Nanobody substitutions against a helix-turn-helix domain protein

The target is a helix-turn-helix domain protein from Nostocales.

Target sequence: MLKRPLVVKQPEIGGLIREFCLLTGLTQEQFGAYLGVTYGTINRWENGRSKSSPMAMDKIEQKLGEWGEQGKILLRKYLVK

Starting nanobody, numbered sequentially along the chain: QVQLQESGGGLVQAGGSLRLSCAASGRTSSIHSMGWFRQAPGKEREFVAAINWSDGTANYADSVKGRFTISRDNAKNTVYLQMNSLKPEDTAVYYCAAIELISPTSLKPYWGQGTQVTVSS

Here is the predicted structure of the unmutated complex.
């Protein structure tokens, strides 16, 4: 299966994070724990106030992979073509 | 384990209202949130609204905010979507979703079969 590199631009990480959080139904604090980051990091990502690292994006992709087609939909929406 | 049954879909004229219901049965004690997604013909399934089961906090997609209201009845394990001021672009199959919290880092989604909502001009 062909893999695409995941490249997400600011502010598009904020949209991805917001929609992923909505998909899970978690609070922002719970979502931080879910991703292994702080609440403050989630908030800064959602508001476009910091950029994600490649390692953070790998973790996000990993977790989205657990959501089947819904996770794939979000990845497709935010991938750079 | 968890079964979801949607109801309340149908045909309605633009500007009208519908109320969707989704009842959860089976092993429901670990459900953390319930909500609604929709899929219009030729489009990807999209988030509509969800309610957190522990604190009752509701979240909405921007496209429905102010027109749709999600609510819950904990005694019946049922979530409702009140859809007002309906537009033709709201036409879609509406899917109920429930999210089971297995651990802080492990969630399991459940999906209903979907109910058709058609908004005519």
């Amino acid at each position: 299966m062909l893999k695409r590199p995941l490249v997400v631009k600011q502010p598009e990480i904020g949209g991805l994070i917001r929609e992923f959080c909505l998909l899970t139904g978690l609070t922002q604090e719970q979502f931080g724990a879910y991703l292994g980051v702080t609440y403050g990091t989630i908030n800064r990502w959602e508001n476009g106030r910091s950029k994600s690292s490649p390692m953070a994006m790998d973790k996000i992709e990993q977790k989205l992979g657990e959501w089947g087609e819904q996770g794939k939909i979000l990845l497709r929406k935010y991938l750079v073509k | 384990q968890v079964q979801l049954q949607e109801s309340g879909g149908g045909l309605v004229q633009a500007g009208g209202s519908l109320r969707l219901s989704c009842a959860a049965s089976g092993r429901t004690s670990s459900i953390h949130s319930m909500g609604w997604f929709r899929q219009a013909p030729g489009k990807e399934r999209e988030f509509v609204a969800a309610i957190n089961w522990s604190d009752g906090t509701a979240n909405y997609a921007d496209s429905v905010k102010g027109r749709f209201t999600i609510s819950r009845d904990n005694a019946k394990n049922t979530v409702y979507l009140q859809m007002n001021s309906l537009k033709p672009e709201d036409t879609a199959v509406y899917y109920c979703a429930a999210i089971e919290l297995i651990s802080p880092t492990s969630l399991k989604p459940y999906w209903g079969q979907g109910t058709q909502v058609t908004v005519s001009s």

All the structures and outcomes here are computed predictions, and none comes from an experiment.

The first mutant carries T105G in the binder's CDR3, where the backbone of T105 hydrogen-bonds to the target's K63. On assessment, it is predicted to underperform the starting design by a wide margin, so that design remains the incumbent, the best so far. The mutant cannot be placed reliably on the target. Glycine keeps the backbone atoms needed for the bond, so the likely problem is a more flexible loop.

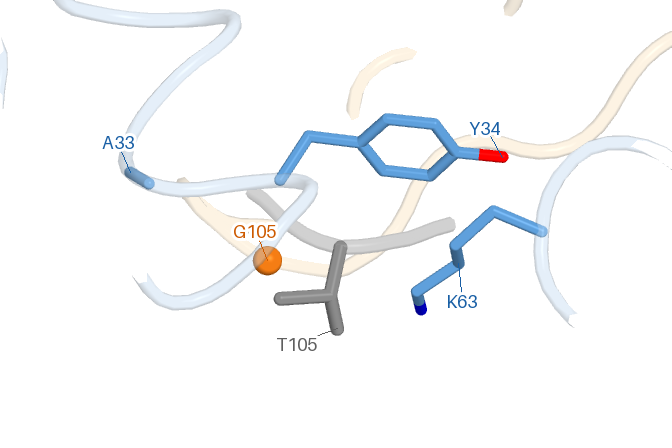
T105G near the target's A33, Y34 and K63, with the old side chain gray, the new one orange and target residues blue. These views use one predicted model apiece and draw its polar contacts as dashes; the text goes by what most predictions agree on, which may be fewer bonds.

S54R changes a CDR2 serine that has no consistent contact with the target. Applied to this binder, it is predicted to be beneficial, and the mutant becomes the incumbent. The arginine finds no regular partner either, and the binder's N52 loses its hydrogen bond to the backbone of the target's G25. The contacts do not explain the gain.

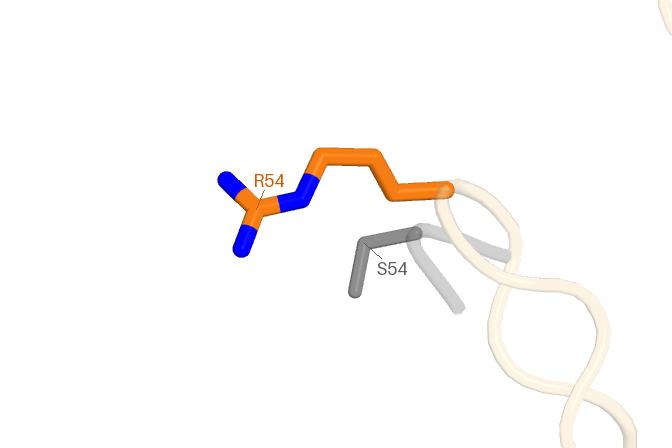
S54R, with no target residue close enough to draw.

Nearby in CDR2, N52Q lengthens an asparagine that now only grazes the target's G25. The substitution probably makes no difference to predicted binding and is not kept. Glutamine, one carbon longer, restores the hydrogen bond to that glycine's backbone. The bond seems to be worth little, perhaps because water can satisfy the same groups.

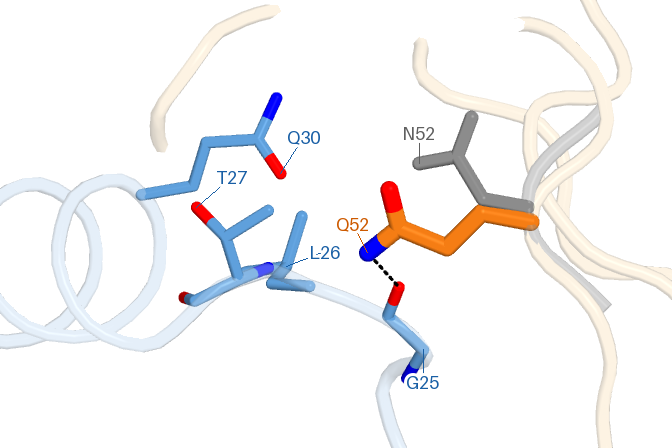
N52Q near the target's G25, L26, T27 and Q30.

I99L alters a CDR3 isoleucine that rests against the target's W67. Its predicted effect on binding is strongly unfavorable, and no dependable binding mode emerges. Leucine is the same size as isoleucine but branches one carbon farther out, so the fit against the tryptophan may depend on exact shape.

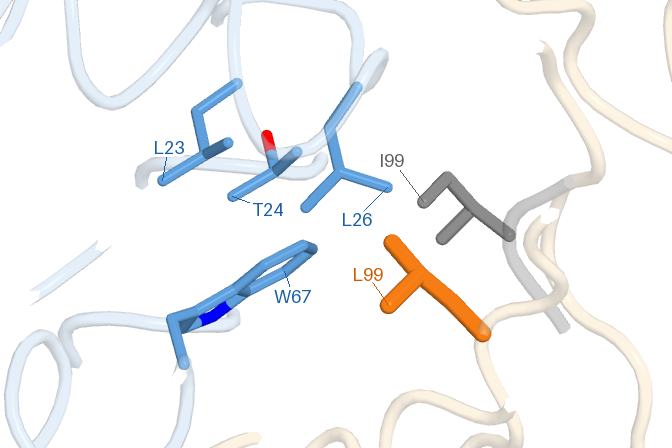
I99L near the target's L23, T24, L26 and W67.

P104D replaces a CDR3 proline that brushes the target's Q30, A33 and Y34. With aspartate installed, the binder is expected to prove far inferior. Its position on the target becomes uncertain. The proline's contacts are light, so its value may lie in the ring that restrains the backbone, although the new charge could also matter.

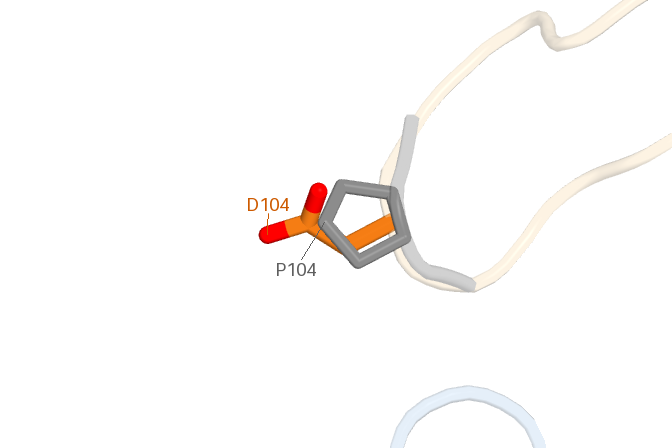
P104D, with no target residue within drawing range.

N59Y enlarges a CDR2 residue lying against the target's L22. Once assessed, the mutant is predicted to underperform the incumbent. Tyrosine touches the same leucine and gains no other partner. An aromatic ring often suits a leucine, but here its bulk apparently buys nothing.

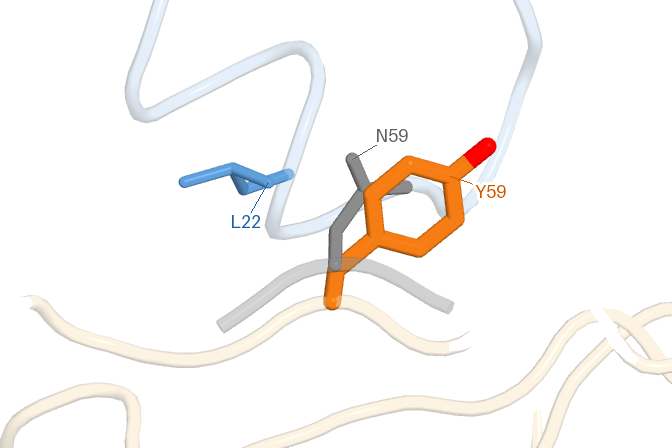
N59Y beside the target's L22.

In CDR1, H32K replaces a histidine that lies against G25 and L26 in a loop of the target. The substitution is predicted to be highly detrimental, and the complex has no trustworthy arrangement. A flexible, charged lysine is plausibly a poor stand-in for a compact ring on this uncharged patch.

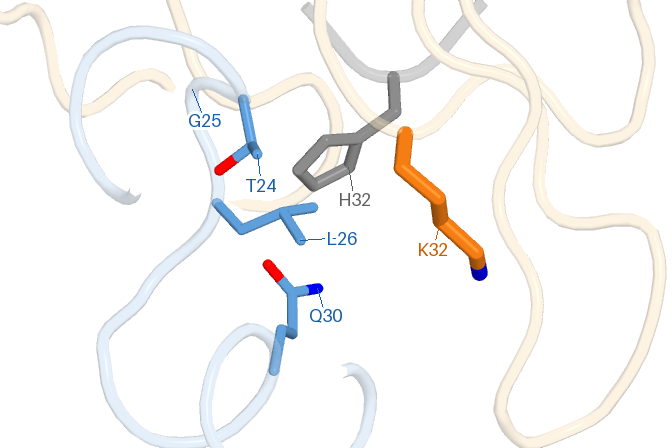
H32K near the target's T24, G25, L26 and Q30.

L107I changes a CDR3 leucine nestled among the target's T24, L26, Y34 and W67. In the prediction, it probably impairs binding severely, and the mutant cannot be docked with confidence. Size and hydrophobicity are conserved, which suggests that this largely nonpolar site needs leucine's particular shape.

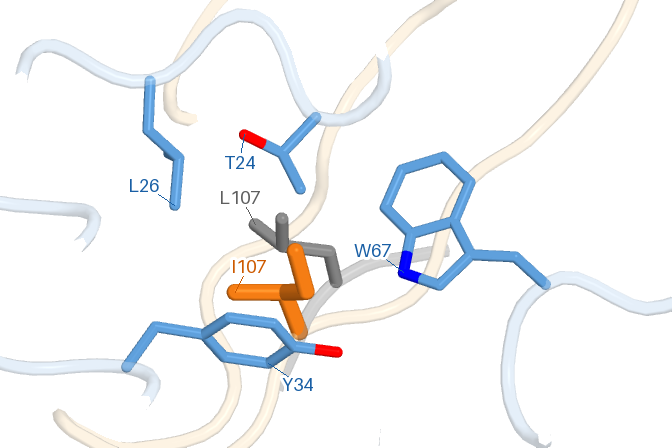
L107I among the target's T24, L26, Y34 and W67.

P104L puts leucine in place of the CDR3 proline that skims the target's Q30, A33 and Y34. The computed effect is very unfavorable, with no reliable placement of the binder. Since a charged and a hydrophobic replacement both fare badly, loss of proline's backbone restraint is the simplest shared explanation.

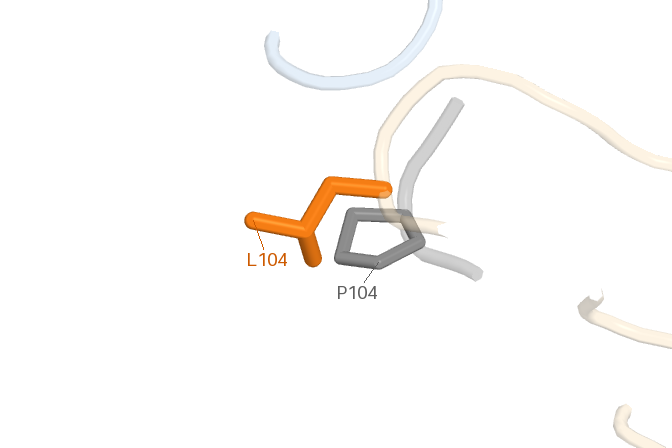
P104L, with no target residue near enough to show.

S33Y enlarges a CDR1 serine whose only contact is the target's G25. With tyrosine installed, the binder is expected to prove superior, and this mutant becomes the incumbent, retaining R54. The tyrosine lies along the target's L22, T24 and G25 and hydrogen-bonds to the backbone of L22, while the binder's R45 stops resting against the target's Q70. The gain likely comes from carrying a hydroxyl far enough to reach the backbone near the end of this target helix, perhaps helped by the ring's broader contact.

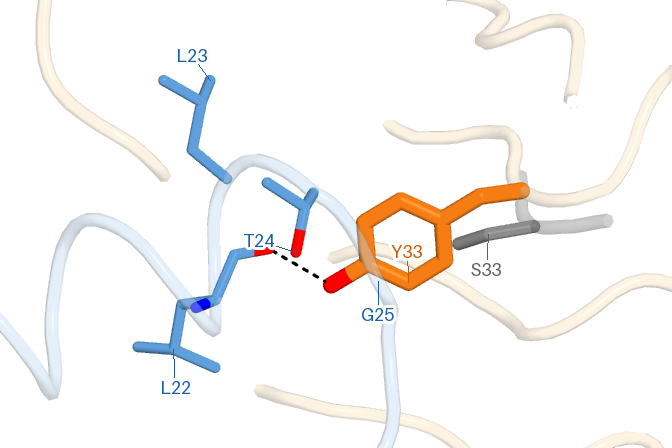
S33Y near the target's L22, L23, T24 and G25.

Y33V then exchanges that tyrosine, with its bond to the target's L22 and its contacts along L22, T24 and G25, for valine. Assessment predicts that the mutant underperforms the incumbent, so tyrosine stays. Valine reaches only the target's G25, as serine did. It presumably lacks both the length and the polar tip that this position rewards.

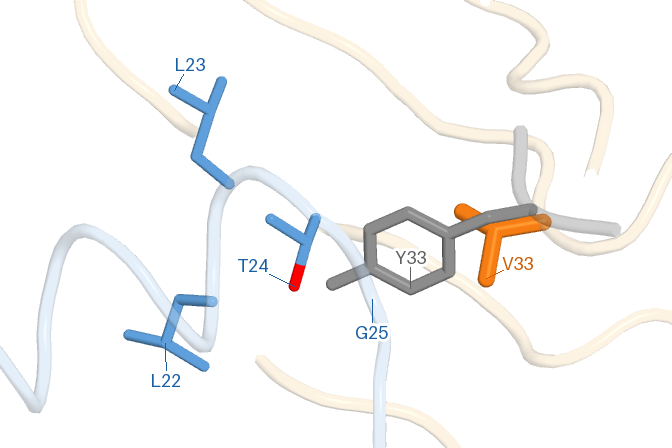
Y33V near the target's L22, L23, T24 and G25.

L107G removes the CDR3 side chain that sits among the target's T24, L26, Y34 and W67. Applied to this binder, it is predicted to be very detrimental, and no convincing complex results. Glycine would leave the site empty. Together with the isoleucine mutant, this suggests that the space must be filled, and with a matching shape.

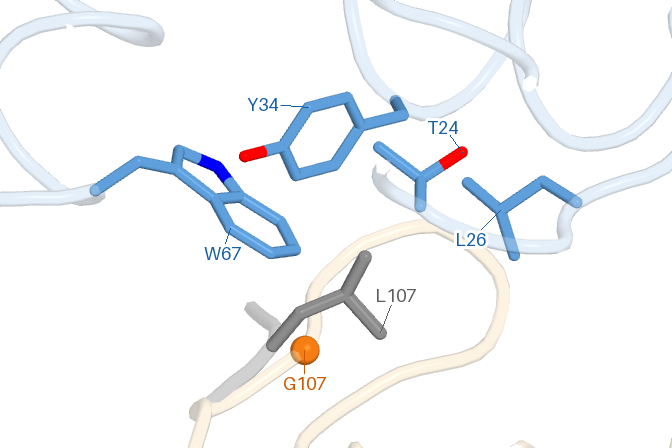
L107G laid onto the earlier design's pose, with the target's T24, L26, Y34 and W67.

I99L now goes into the incumbent that carries Y33, where the binder's I99 still meets the target's W67. It probably weakens predicted binding greatly, again leaving the binder's placement unresolved. The tyrosine in CDR1 apparently cannot compensate for a change of shape beside the tryptophan.

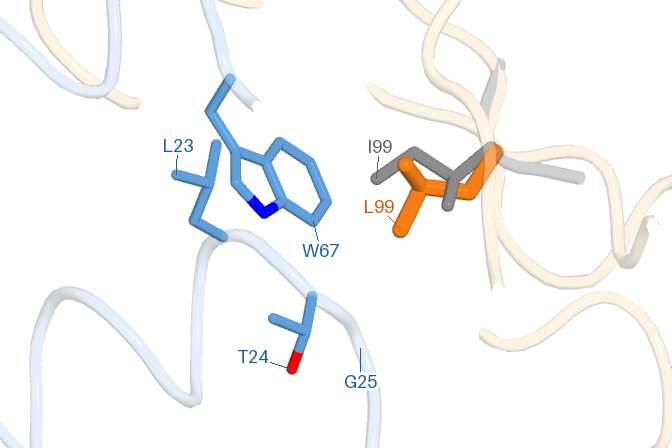
I99L laid onto the earlier design's pose, with the target's L23, T24, G25 and W67.

H32S shrinks the CDR1 histidine, which in this incumbent hydrogen-bonds to the backbone of the target's T24 as well as touching G25 and L26. The predicted effect is strongly unfavorable, and no binding mode is well supported. Serine is short and lysine is long, but neither offers a flat ring with a hydrogen-bonding edge, which may be what this spot requires.

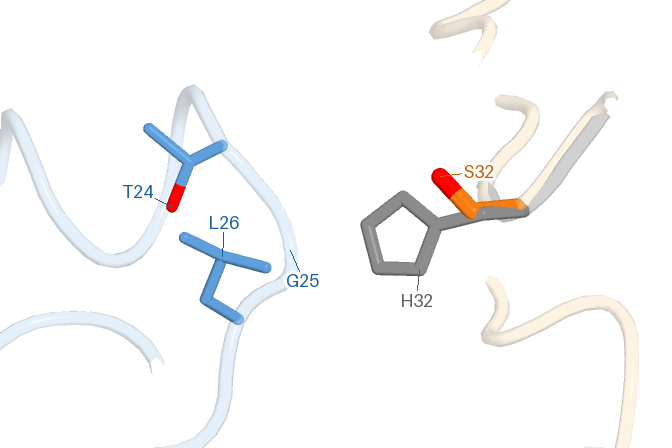
H32S laid onto the earlier design's pose, with the target's T24, G25 and L26.

L101Y changes a CDR3 leucine that has no lasting contact with the target. With tyrosine installed, the binder is expected to prove superior, and it becomes the incumbent, retaining Y33 and R54. The new side chain settles against the target's L26. Its longer reach probably lets it cover more of a hydrophobic residue that the binder's L107 already touches.

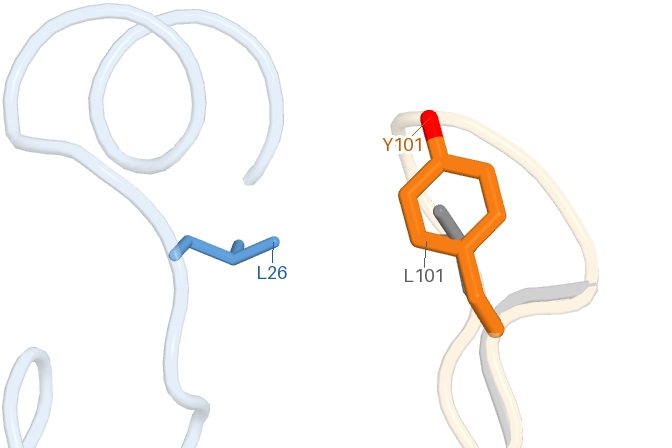
L101Y beside the target's L26.

S106P replaces a CDR3 serine in glancing contact with the target's Y34. When assessed, the mutant is predicted to fall far below the incumbent, and its docking is uncertain. Proline restricts the backbone and removes an amide hydrogen, which could distort the loop between the binder's T105 and L107. Rigidity is useful only when it fixes a shape that fits.

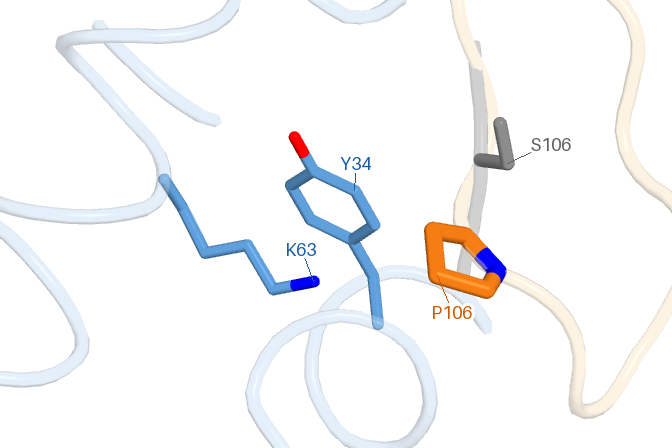
S106P near the target's Y34 and K63.

P109I exchanges a CDR3 proline lying against the target's W67 for isoleucine. The substitution is predicted to be severely detrimental, and the binder has no dependable position. Proline rings often stack well on tryptophan, and a branched side chain probably supplies neither that fit nor the same backbone restraint.

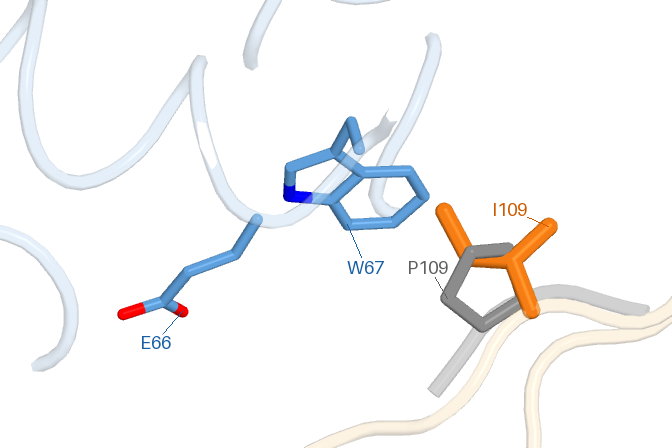
P109I laid onto the earlier design's pose, with the target's E66 and W67.

P109G strips away the same ring from beside the target's W67. It probably impairs predicted binding heavily. The binder shifts on the target, glycine makes no consistent contact, and the binder's R45 loses its backbone hydrogen bond to the target's Q70. Both replacements fit the idea that this proline provides a contact surface while holding the loop in shape.

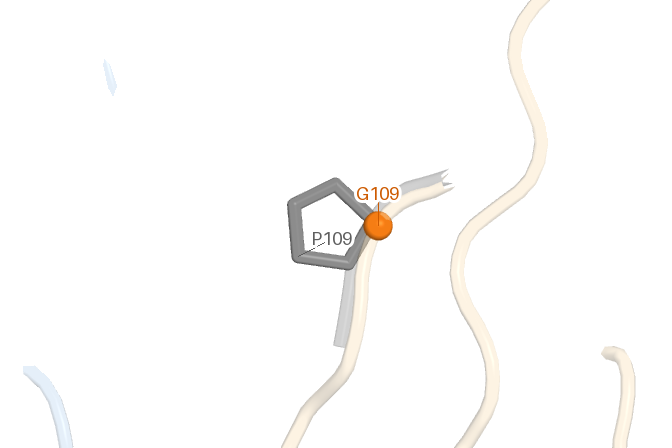
P109G with the old binder laid onto the new pose and no target residue close enough to draw.

Y33F removes the hydroxyl from the CDR1 tyrosine, which bonds to the backbone of the target's L22 and touches T24 and G25. The computed effect is very unfavorable, and the incumbent stands. Phenylalanine keeps only the contact with the target's G25, and the binder's R45 trades both its hydrogen bonds to the target's Q70 for simple contact. The hydroxyl likely anchors the ring. The contacts do not fully explain why this loss exceeds that with valine, which was tested on a different incumbent.

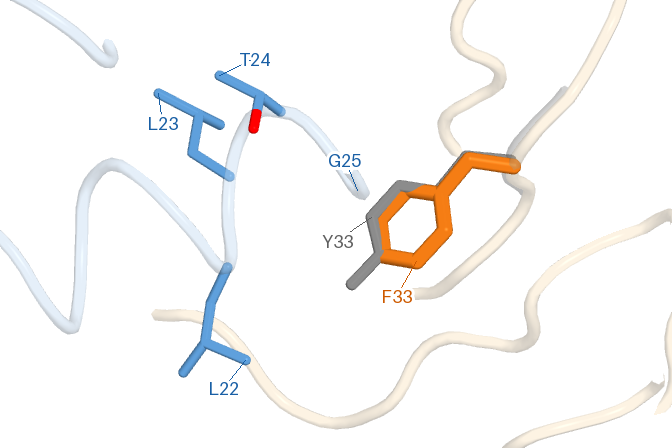
Y33F near the target's L22, L23, T24 and G25.

The best design overall carries S33Y, S54R and L101Y. It is predicted to bind far better than the starting nanobody, and its modelled interface is moderately confident.

Final sequence: QVQLQESGGGLVQAGGSLRLSCAASGRTSSIHYMGWFRQAPGKEREFVAAINWRDGTANYADSVKGRFTISRDNAKNTVYLQMNSLKPEDTAVYYCAAIEYISPTSLKPYWGQGTQVTVSS

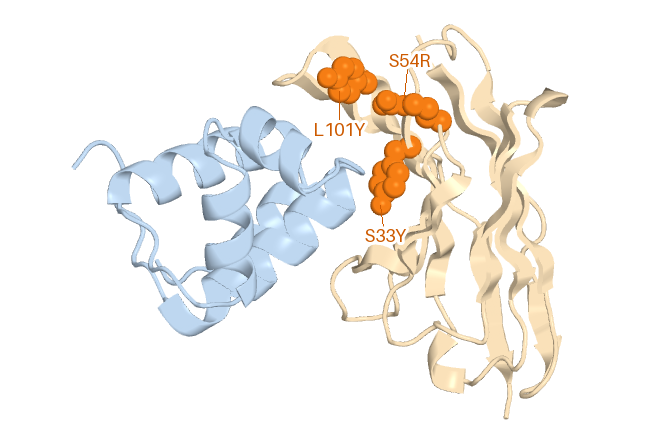
The final complex, with the target pale blue, the binder pale orange and the side chains that differ from the start as orange spheres.

The predictions favor a binder that fits closely around the target's W67 and the stretch from L22 to L26. In CDR3, that means isoleucine at 99 and proline at 109 against the tryptophan, leucine at 107 in the adjoining nonpolar site, and tyrosine at 101 reaching the target's L26. In CDR1, they favor rings that can also hydrogen-bond to the target's backbone, with histidine at 32 for T24 and tyrosine at 33 for L22. In CDR2, asparagine is preferred to tyrosine at 59, asparagine and glutamine do equally well at 52, and arginine is favored at 54 for no visible reason.

The binder's framework completes the modelled interface, though no substitution tests it. Its F37, F47 and W111 cover the target's L23, L22 and Q70, its R45 hydrogen-bonds to the target's Q70, and its E44 forms a salt bridge with the target's R76 despite the like charge of the target's E69 nearby.

The predictions argue against disturbing the CDR3 backbone, whether by replacing P104 or P109, putting glycine at 105 or adding proline at 106. They also warn against substitutions that merely look conservative, since exchanging leucine and isoleucine at 99 or 107, or dropping the hydroxyl at 33, carries a large computed cost.